# Fitting a minibinder to a nuclear transport factor 2 family protein

The binder covers a surface built mostly from β-strands, where phenylalanines, methionines and other nonpolar side chains lie beside a histidine and several acidic residues. This surface belongs to a nuclear transport factor 2 family protein from Hyphomicrobiales, and the binder is a helical miniprotein of 87 residues. All structures and effects on binding described here come from computation, not measurement.

Target sequence: MPDLSKRSTAEVLADHLRCRIAGEVEQDIERNYAPDVVVMTAKGMKKGHAAVRDFAKMLVGHVPPGYEFPMKLIEGPFAFIEWRAREPGRSVEDGADSFVVQDGKIVFQSIHYSLQETMPG

Starting binder: SAEEVKRQIAEALDAFDALLERADRAPDSIDLRDIFFGVLEYGQLRSAAVYLERNFPDDPEVREQLERMRELKPRFFEVLQRIMRAR

Computed backbone of the complex, before any changes:
């Protein structure tokens, strides 16, 4: 069994994004998130795999397919991404997430995005 | 309203300038809360910028704020990387 605890921050981020793009929510949680992970948004803070699962399921229903990542930054245990997702009639133009990775698992994630429901003409 | 969004951007830009100045002057005073609050504020700035650019692209004040934000981005992430590297 591969030892996931030895993965670099870059390897964890890459696997997380792969899972997110593929819609593999439970695999992402098991492989990439600490059981006591903290997730922070503008509305506050939630903790644990249940919080991650709830948020991931909401994203799967809201966010169009075709994720793009115009910026990724990794420095030590810290990762930051800018992301977007577009389809006719719906888009996210402003995705911004940060991550802290410890022992091959995400222990903290902040998430920001807004859904735009009218495409510019 | 556009005026409320412009005010929010101005306040956020001032807060970022203060954070960046403190990071230069007293880097040991910056903790992880400052960084994560900064990242959330940066996300809010991105949302406001999308709104203003989409709805008021020819407004000179909007163009000026968007330019300040473009200049802010590399400064903020350079400071963030420096602080995270030092830890």
């Amino acid at each position: 069994m591969p030892d996931l605890s030895k993965r670099s921050t870059a390897e964890v981020l890459a696997d997380h994004l792969r899972c997110r793009i593929a819609g593999e929510v439970e695999q992402d949680i098991e492989r990439n998130y600490a059981p006591d992970v903290v997730v922070m948004t503008a509305k506050g803070m939630k903790k644990g795999h249940a919080a991650v699962r709830d948020f991931a399921k909401m994203l799967v229903g809201h966010v169009p397919p075709g994720y793009e990542f115009p910026m990724k930054l990794i420095e030590g245990p810290f990762a930051f991404i800018e992301w977007r997702a577009r389809e006719p009639g719906r888009s996210v133009e402003d995705g911004a997430d940060s991550f802290v990775v410890q022992d091959g698992k995400i222990v903290f994630q902040s998430i920001h995005y807004s859904l735009q429901e009218t495409m510019p003409g | 309203s556009a005026e409320e969004v412009k005010r929010q951007i101005a306040e956020a830009l001032d807060a970022f300038d203060a954070l960046l100045e403190r990071a230069d002057r007293a880097p040991d005073s910056i903790d992880l809360r400052d960084i994560f609050f900064g990242v959330l504020e940066y996300g809010q700035l991105r949302s406001a910028a999308v709104y203003l650019e989409r709805n008021f692209p020819d407004d000179p004040e909007v163009r000026e704020q968007l330019e300040r934000m473009r200049e802010l981005k590399p400064r903020f992430f350079e400071v963030l990387q420096r602080i995270m590297r030092a830890r």

The binder begins with helices 2 and 3 against the target. Each mutant is made from the working design, the best so far, and compared with it. Target residues are always identified as such; all others belong to the binder.

## Mutant 1

What happens when I35Y, R46E and M84L are made together?

The result is a large predicted loss, and the starting design stays. R46 had formed a salt bridge with target E82 and hydrogen bonds to the backbone of target E93, D94 and G95. Glutamate cannot donate those bonds and would probably be repelled. However, the mutant has no reliable modelled placement, and replacing I35 and M84, both near target F78, may also matter.

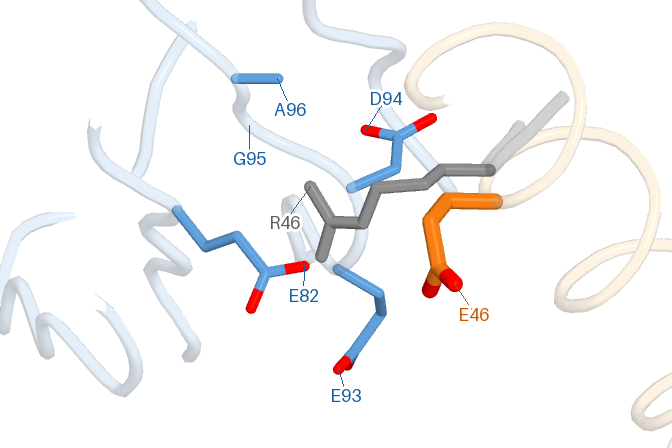
R46E near target E82, E93, D94 and G95, with the old side chain gray, the new one orange and target residues blue. The close-ups each come from a single predicted structure, whose polar contacts are dashed; the text counts only contacts that most of the models share.

## Mutant 2

How does the pair K6L and Q81R fare?

It is predicted to bind more tightly and becomes the working design. Position 6 makes no lasting target contact, while R81 lies against target L73 and E75 as the glutamine did. Y42 also gains packing against target E82. A positive charge beside target E75 plausibly helps, though neither mutation is tested alone.

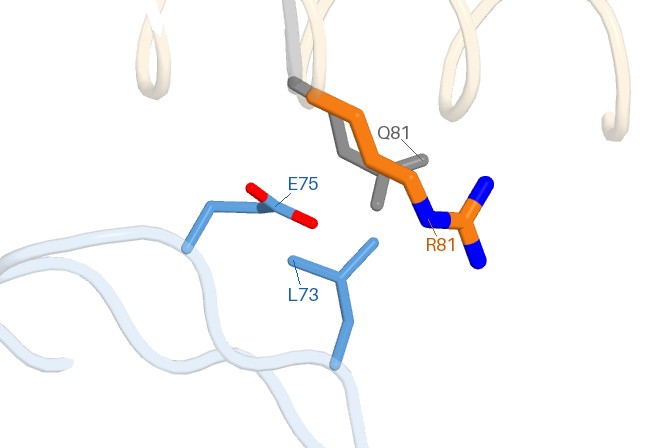
Q81R beside target L73 and E75.

## Mutant 3

What do L40I, Q44H and R81K do?

They leave predicted binding about the same and are not kept. I40 still touches target M40 but loses target S110, and H44 only grazes target H112, where glutamine had packed. K81 preserves the positive charge and the contacts with target L73 and E75. These modest changes seem tolerable as a set.

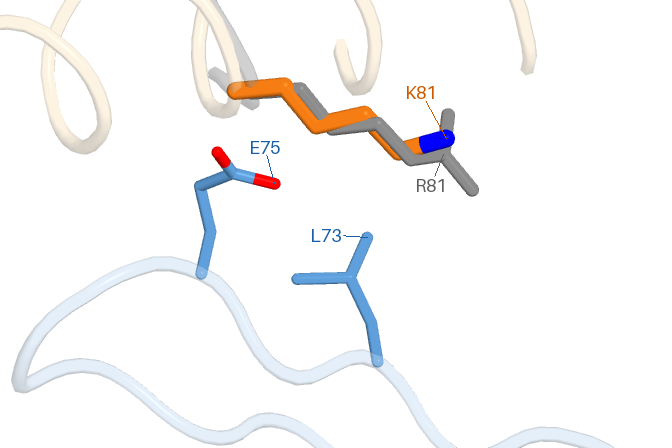
R81K beside target L73 and E75.

## Mutant 4

How does the calculation treat L40F, Y42F and L80M?

It strongly disfavors them, so they are dropped. No dependable complex emerges, leaving only the old contacts as evidence: L40 against target M40 and S110, Y42 against target F80 and E82, and L80 against target F78. Phenylalanine lacks the hydroxyl that lets Y42 hydrogen-bond to target E82, which is one possible cause alongside the two altered nonpolar shapes.

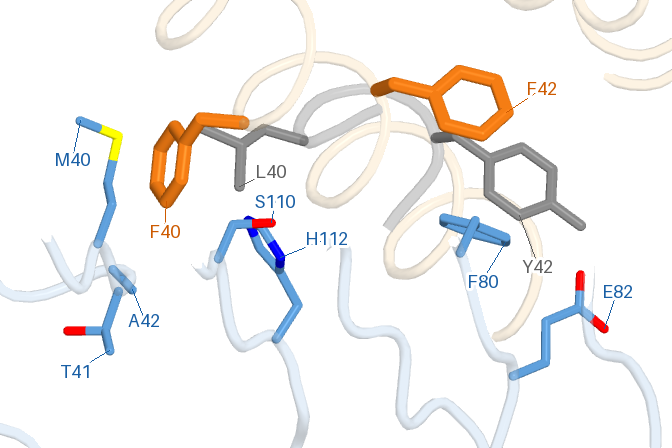
L40F and Y42F with target M40, F80, E82 and S110.

## Mutant 5

What follows from V39M, L40Y and R85D?

A predicted loss follows, and the working design stands. M39 adds contacts with target F78 and S98, and Y40 trades target S110 for T41. D85, however, gives up the salt bridge to target E75, and the G43 backbone loses its hydrogen bond to target H112. With F36 also leaving target F78, the new packing apparently fails to cover the cost.

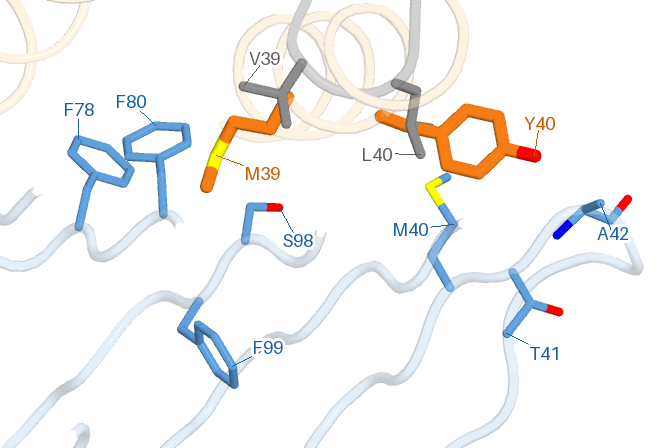
L40Y and V39M among target M40, T41, F78, F80 and S98.

## Mutant 6

What is the effect of the leucine mutations F36L, V39L and G43L?

They are predicted to destabilize the complex greatly and are discarded. F36 had rested on target F78, V100 and F108, and V39 on target F80. G43 had brought its backbone within hydrogen-bonding reach of target H112, so a leucine there may hold the helix away. Without a trustworthy structure, that remains an inference.

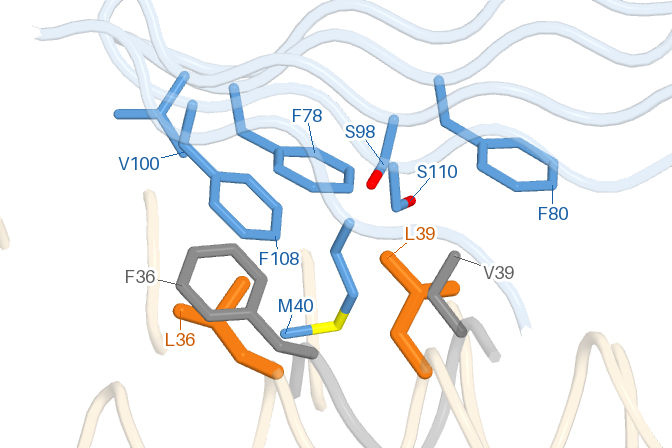
F36L and V39L facing target F78, F80, V100 and F108.

## Mutant 7

How do F36W, K73Y and F77E affect the design?

This mutant is predicted to bind far more weakly and is set aside. Its position on the target is uncertain, but each mutation carries a risk. Tryptophan adds bulk near target V100 and F108, tyrosine removes the salt bridge to target E82, and glutamate puts charge where F77 met target M71, L73 and F80.

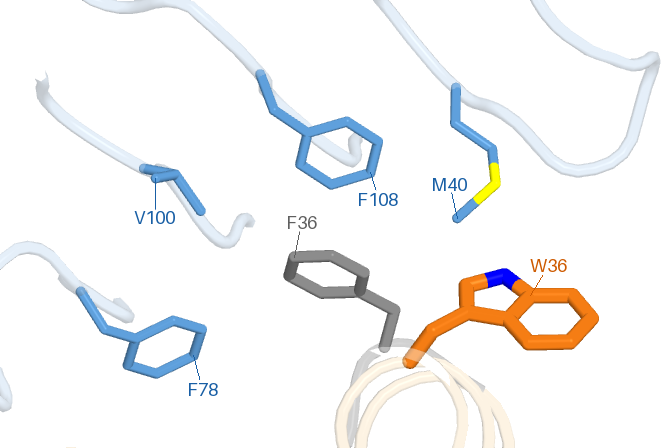
F36W with target M40, F78, V100 and F108.

## Mutant 8

What does F77D do by itself?

It causes a large predicted loss, so F77 stays. The calculation finds no convincing way to seat this mutant. Target M71, L73 and F80 form a nonpolar patch, and aspartate probably both covers it poorly and resists shedding its water. This suggests that F77E could have been enough to undermine mutant 7.

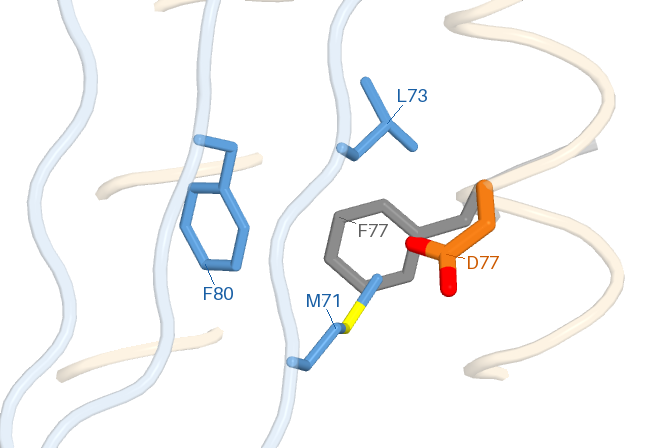
F77D opposite target M71, L73 and F80.

## Mutant 9

Where do Q44L, R46Y and R85E lead?

The combination is heavily disfavored by the calculation and goes no further. Q44 had leaned on target H112, while R46 and R85 had paired with target E82 and E75. No clear binding arrangement remains to inspect, but removing two positive charges and adding a negative one seems a poor match for this acidic surface.

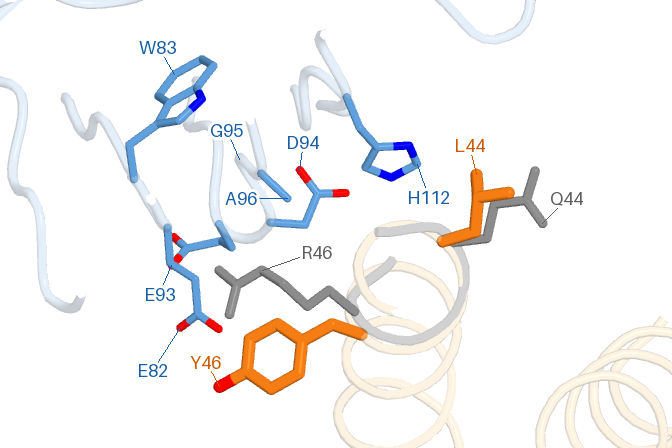
R46Y and Q44L near target E82, E93, D94 and H112.

## Mutant 10

What comes of A15S, K73R and R87Q?

They bring a predicted gain, and all three enter the working design. Only position 73 has a persistent target contact, and arginine retains its salt bridge to target E82, although Y42 stops packing against that residue. Arginine's longer reach and broader charged group may suit the carboxylate, but the contacts do not establish the cause.

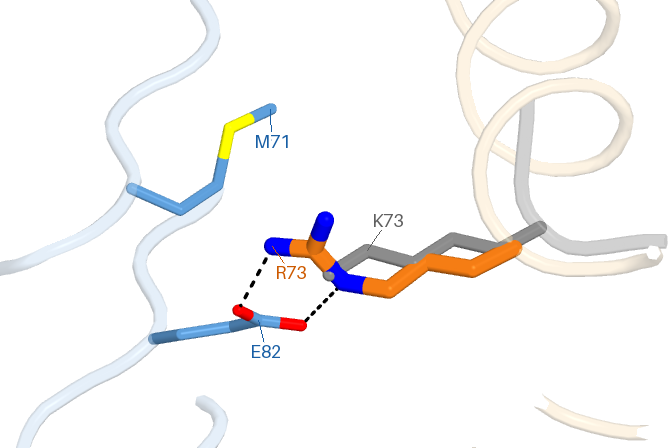
K73R beside target M71 and E82.

## Mutant 11

How does the complex respond to F36M and F77L?

The pair is predicted to destabilize it and is not adopted. The contacts offer little explanation. M36 keeps target F78, V100 and F108 and adds target S98, while L77 keeps target M71, L73 and F80. Elsewhere, L32 reaches target V100 and R54 bonds to target Q116. Removing two rings may leave the packing less complete in this setting.

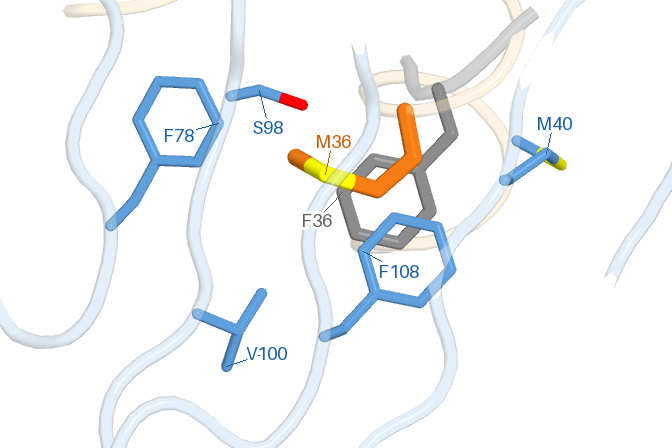
F36M among target F78, S98, V100 and F108.

## Mutant 12

What if F77L is paired with Y42H?

The predicted loss is large, and the working design is unchanged. H42 still meets target F80 and hydrogen-bonds to target E82, but L77 now touches only target M71, losing target L73 and F80. Shrinking two side chains that both covered target F80 may loosen this region, though their shares cannot be separated.

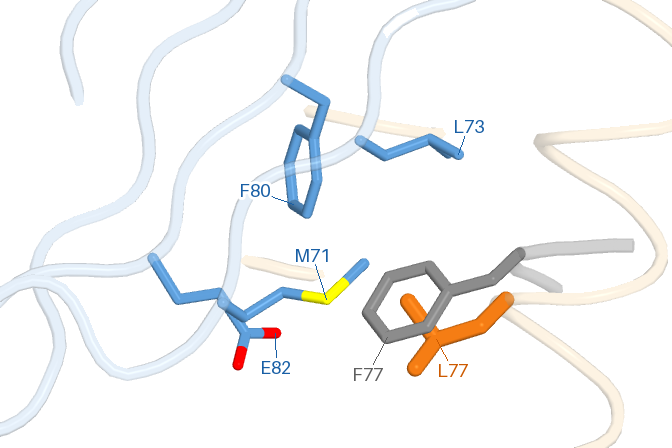
F77L with target M71, L73, F80 and E82.

## Mutant 13

What if F77L is paired with V39I?

This pair is favored by the calculation and is carried forward. Valine had touched only target F80, whereas I39 also reaches target F78 and S98. L77 contacts target M71 and F80, and L80 shifts from target F78 to F80. Isoleucine's extra carbon plausibly fills spare room. Since F77L appears in both losses and a gain, its companions seem to matter greatly.

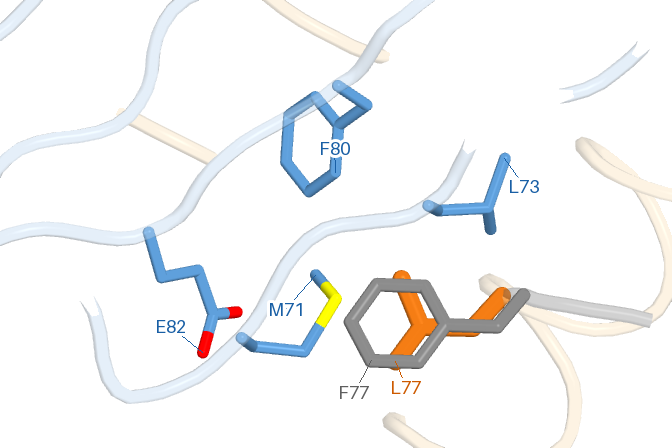
F77L shown against target M71, L73 and F80.

## Mutant 14

Does D34E alone make a difference?

It is predicted to stabilize the complex and joins the working design. Neither side chain holds a contact with the target, so the interface does not explain the result. Glutamate generally suits helices better than aspartate and might steady helix 2.

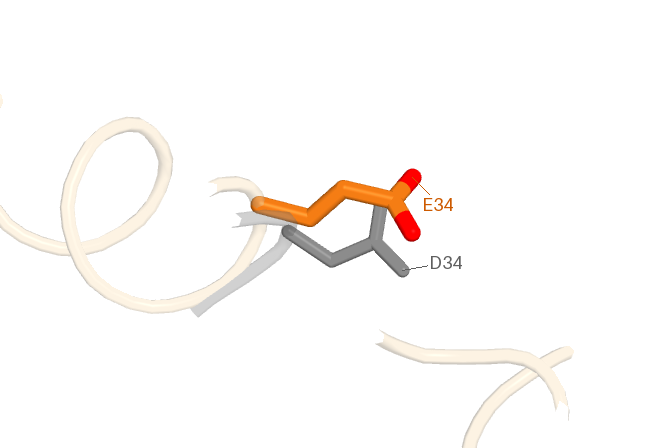
D34E, with no target residue near enough to draw.

## Mutant 15

How do L32F, F36M and V62A fare together?

The mutant is predicted to bind more tightly and becomes the working design. F32 reaches target V100 and F108, where leucine had no consistent contact. M36 keeps target F78 and F108 while releasing target V100, and position 62 stays off the interface. F37, F76 and L80 gain contacts with target M40, F80 and F78, respectively. The new ring at 32 may make up for the one removed at 36, support that mutant 11 lacked.

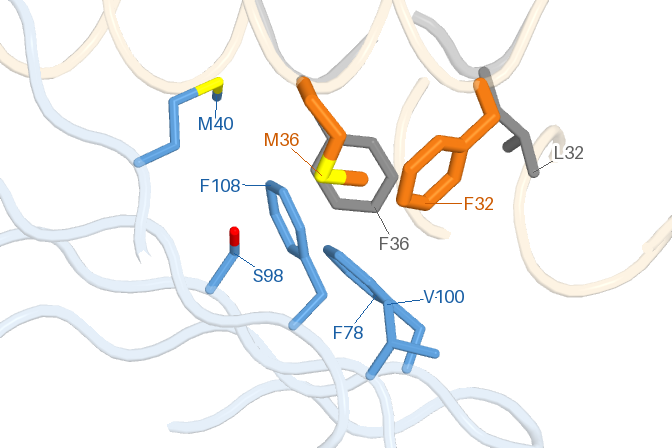
F36M and L32F beside target F78, V100 and F108.

## Mutant 16

What results from Q44T, R54E and R73L?

Much weaker binding is predicted, and the mutations are rejected. The binder sits differently on the target. R54 had hydrogen-bonded to target Q116 and the backbone of target E117, and R73 had paired with target E82; neither replacement keeps a partner. T44 merely brushes target M40 instead of resting on target H112. The lost polar links are a likely cause.

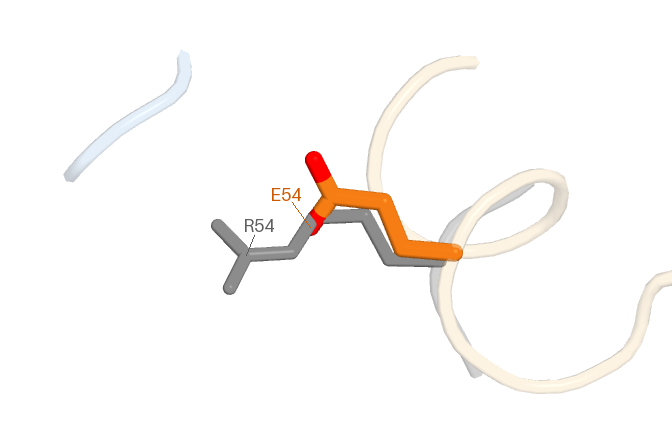
R54E, with no target residue within drawing range.

## Mutant 17

What does Y42N do on its own?

It produces a large predicted loss, so tyrosine is retained. N42 still hydrogen-bonds to target E82 but no longer covers target F80. M36 and I39 also lose target F78, and L40 loses target S110. The hydrogen bond alone seems insufficient, and the tyrosine ring probably helps seat the surrounding helix.

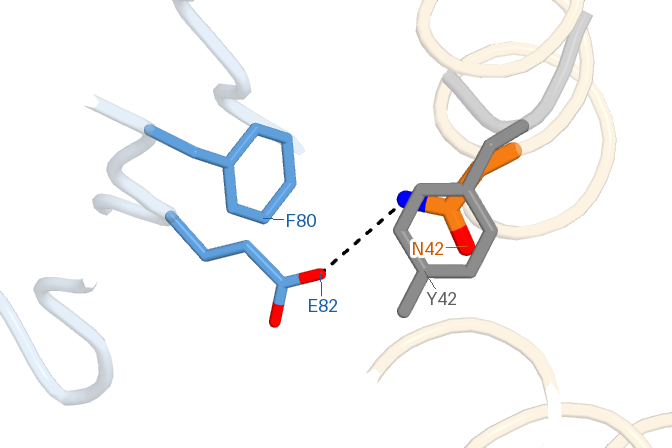
Y42N beside target F80 and E82.

## Mutant 18

How does the calculation rate F56L and Q65L?

It finds essentially no change, and the pair is not kept. Position 56 lies in a loop and position 65 in helix 3. Neither engages the target before or after mutation, which fits the neutral result.

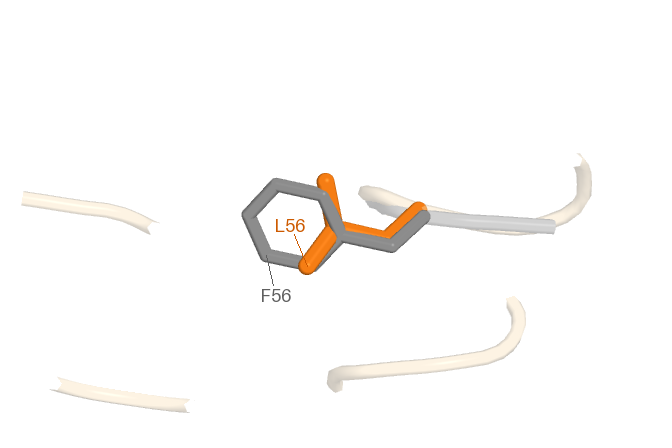
F56L, with no target residue close enough to show.

## Mutant 19

What is the effect of R81Y?

It is predicted to destabilize the complex, and R81 stays. Tyrosine still touches target E75 but loses target L73, while L77 parts from target L73 and F76 from target F80. A flexible, positive side chain probably fits this boundary between acidic and nonpolar residues better than a rigid ring does.

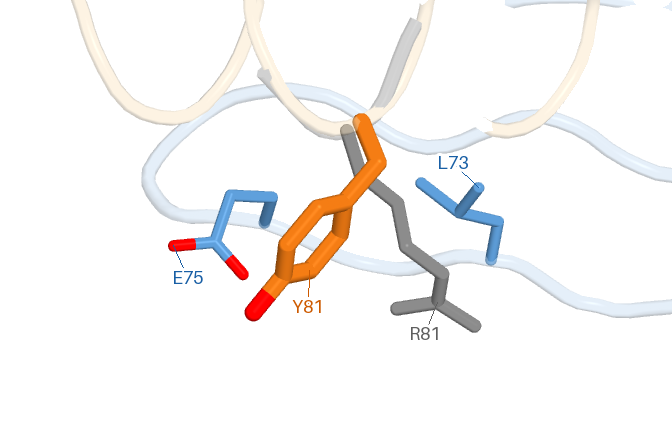
R81Y beside target L73 and E75.

## What this target wants from a binder

The best design overall is mutant 15, a large predicted gain over the start. It carries K6L, A15S, L32F, D34E, F36M, V39I, V62A, K73R, F77L, Q81R and R87Q.

Final binder: SAEEVLRQIAEALDSFDALLERADRAPDSIDFREIMFGILEYGQLRSAAVYLERNFPDDPEAREQLERMRELRPRFLEVLRRIMRAQ

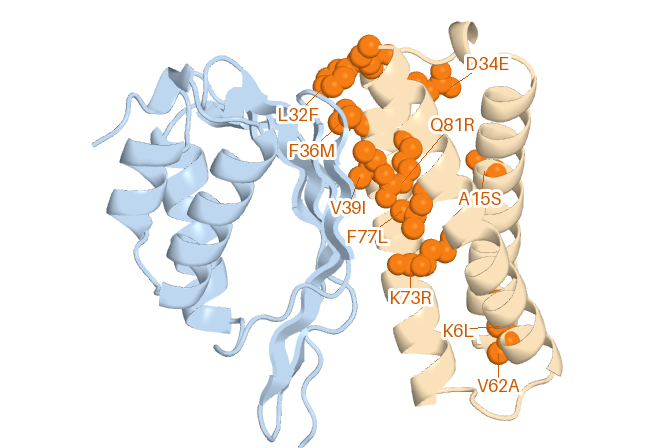
The final complex, with the target pale blue, the binder pale orange and side chains that differ from the start as orange spheres.

The predictions favor continuous nonpolar cover over the target's strands. F32 and M36 together cover target F78, V100 and F108, I39 and L80 lie on target F78 and F80, and L77 meets target M71, L73 and F80. These side chains are best chosen as a group, since M36 and L77 each appear in both favored and disfavored combinations. Position 42 is best served by tyrosine, which offers a ring to target F80 and a hydrogen bond to target E82.

Around that patch, the predictions favor long, positive side chains: R46 and R73 at target E82, R81 and R85 at target E75, and R54 at target Q116 and E117. Glycine at 43 appears to allow a close approach to target H112. Most of this evidence comes from combined mutations, although glutamate at 34, outside the contact surface, is favored on its own.

The clearest things to avoid, according to the single mutants, are aspartate at 77, asparagine at 42 and tyrosine at 81. The combinations also argue against bulk at 43, and against replacing the positive side chains at 46, 54, 73 and 85 with acidic or uncharged ones.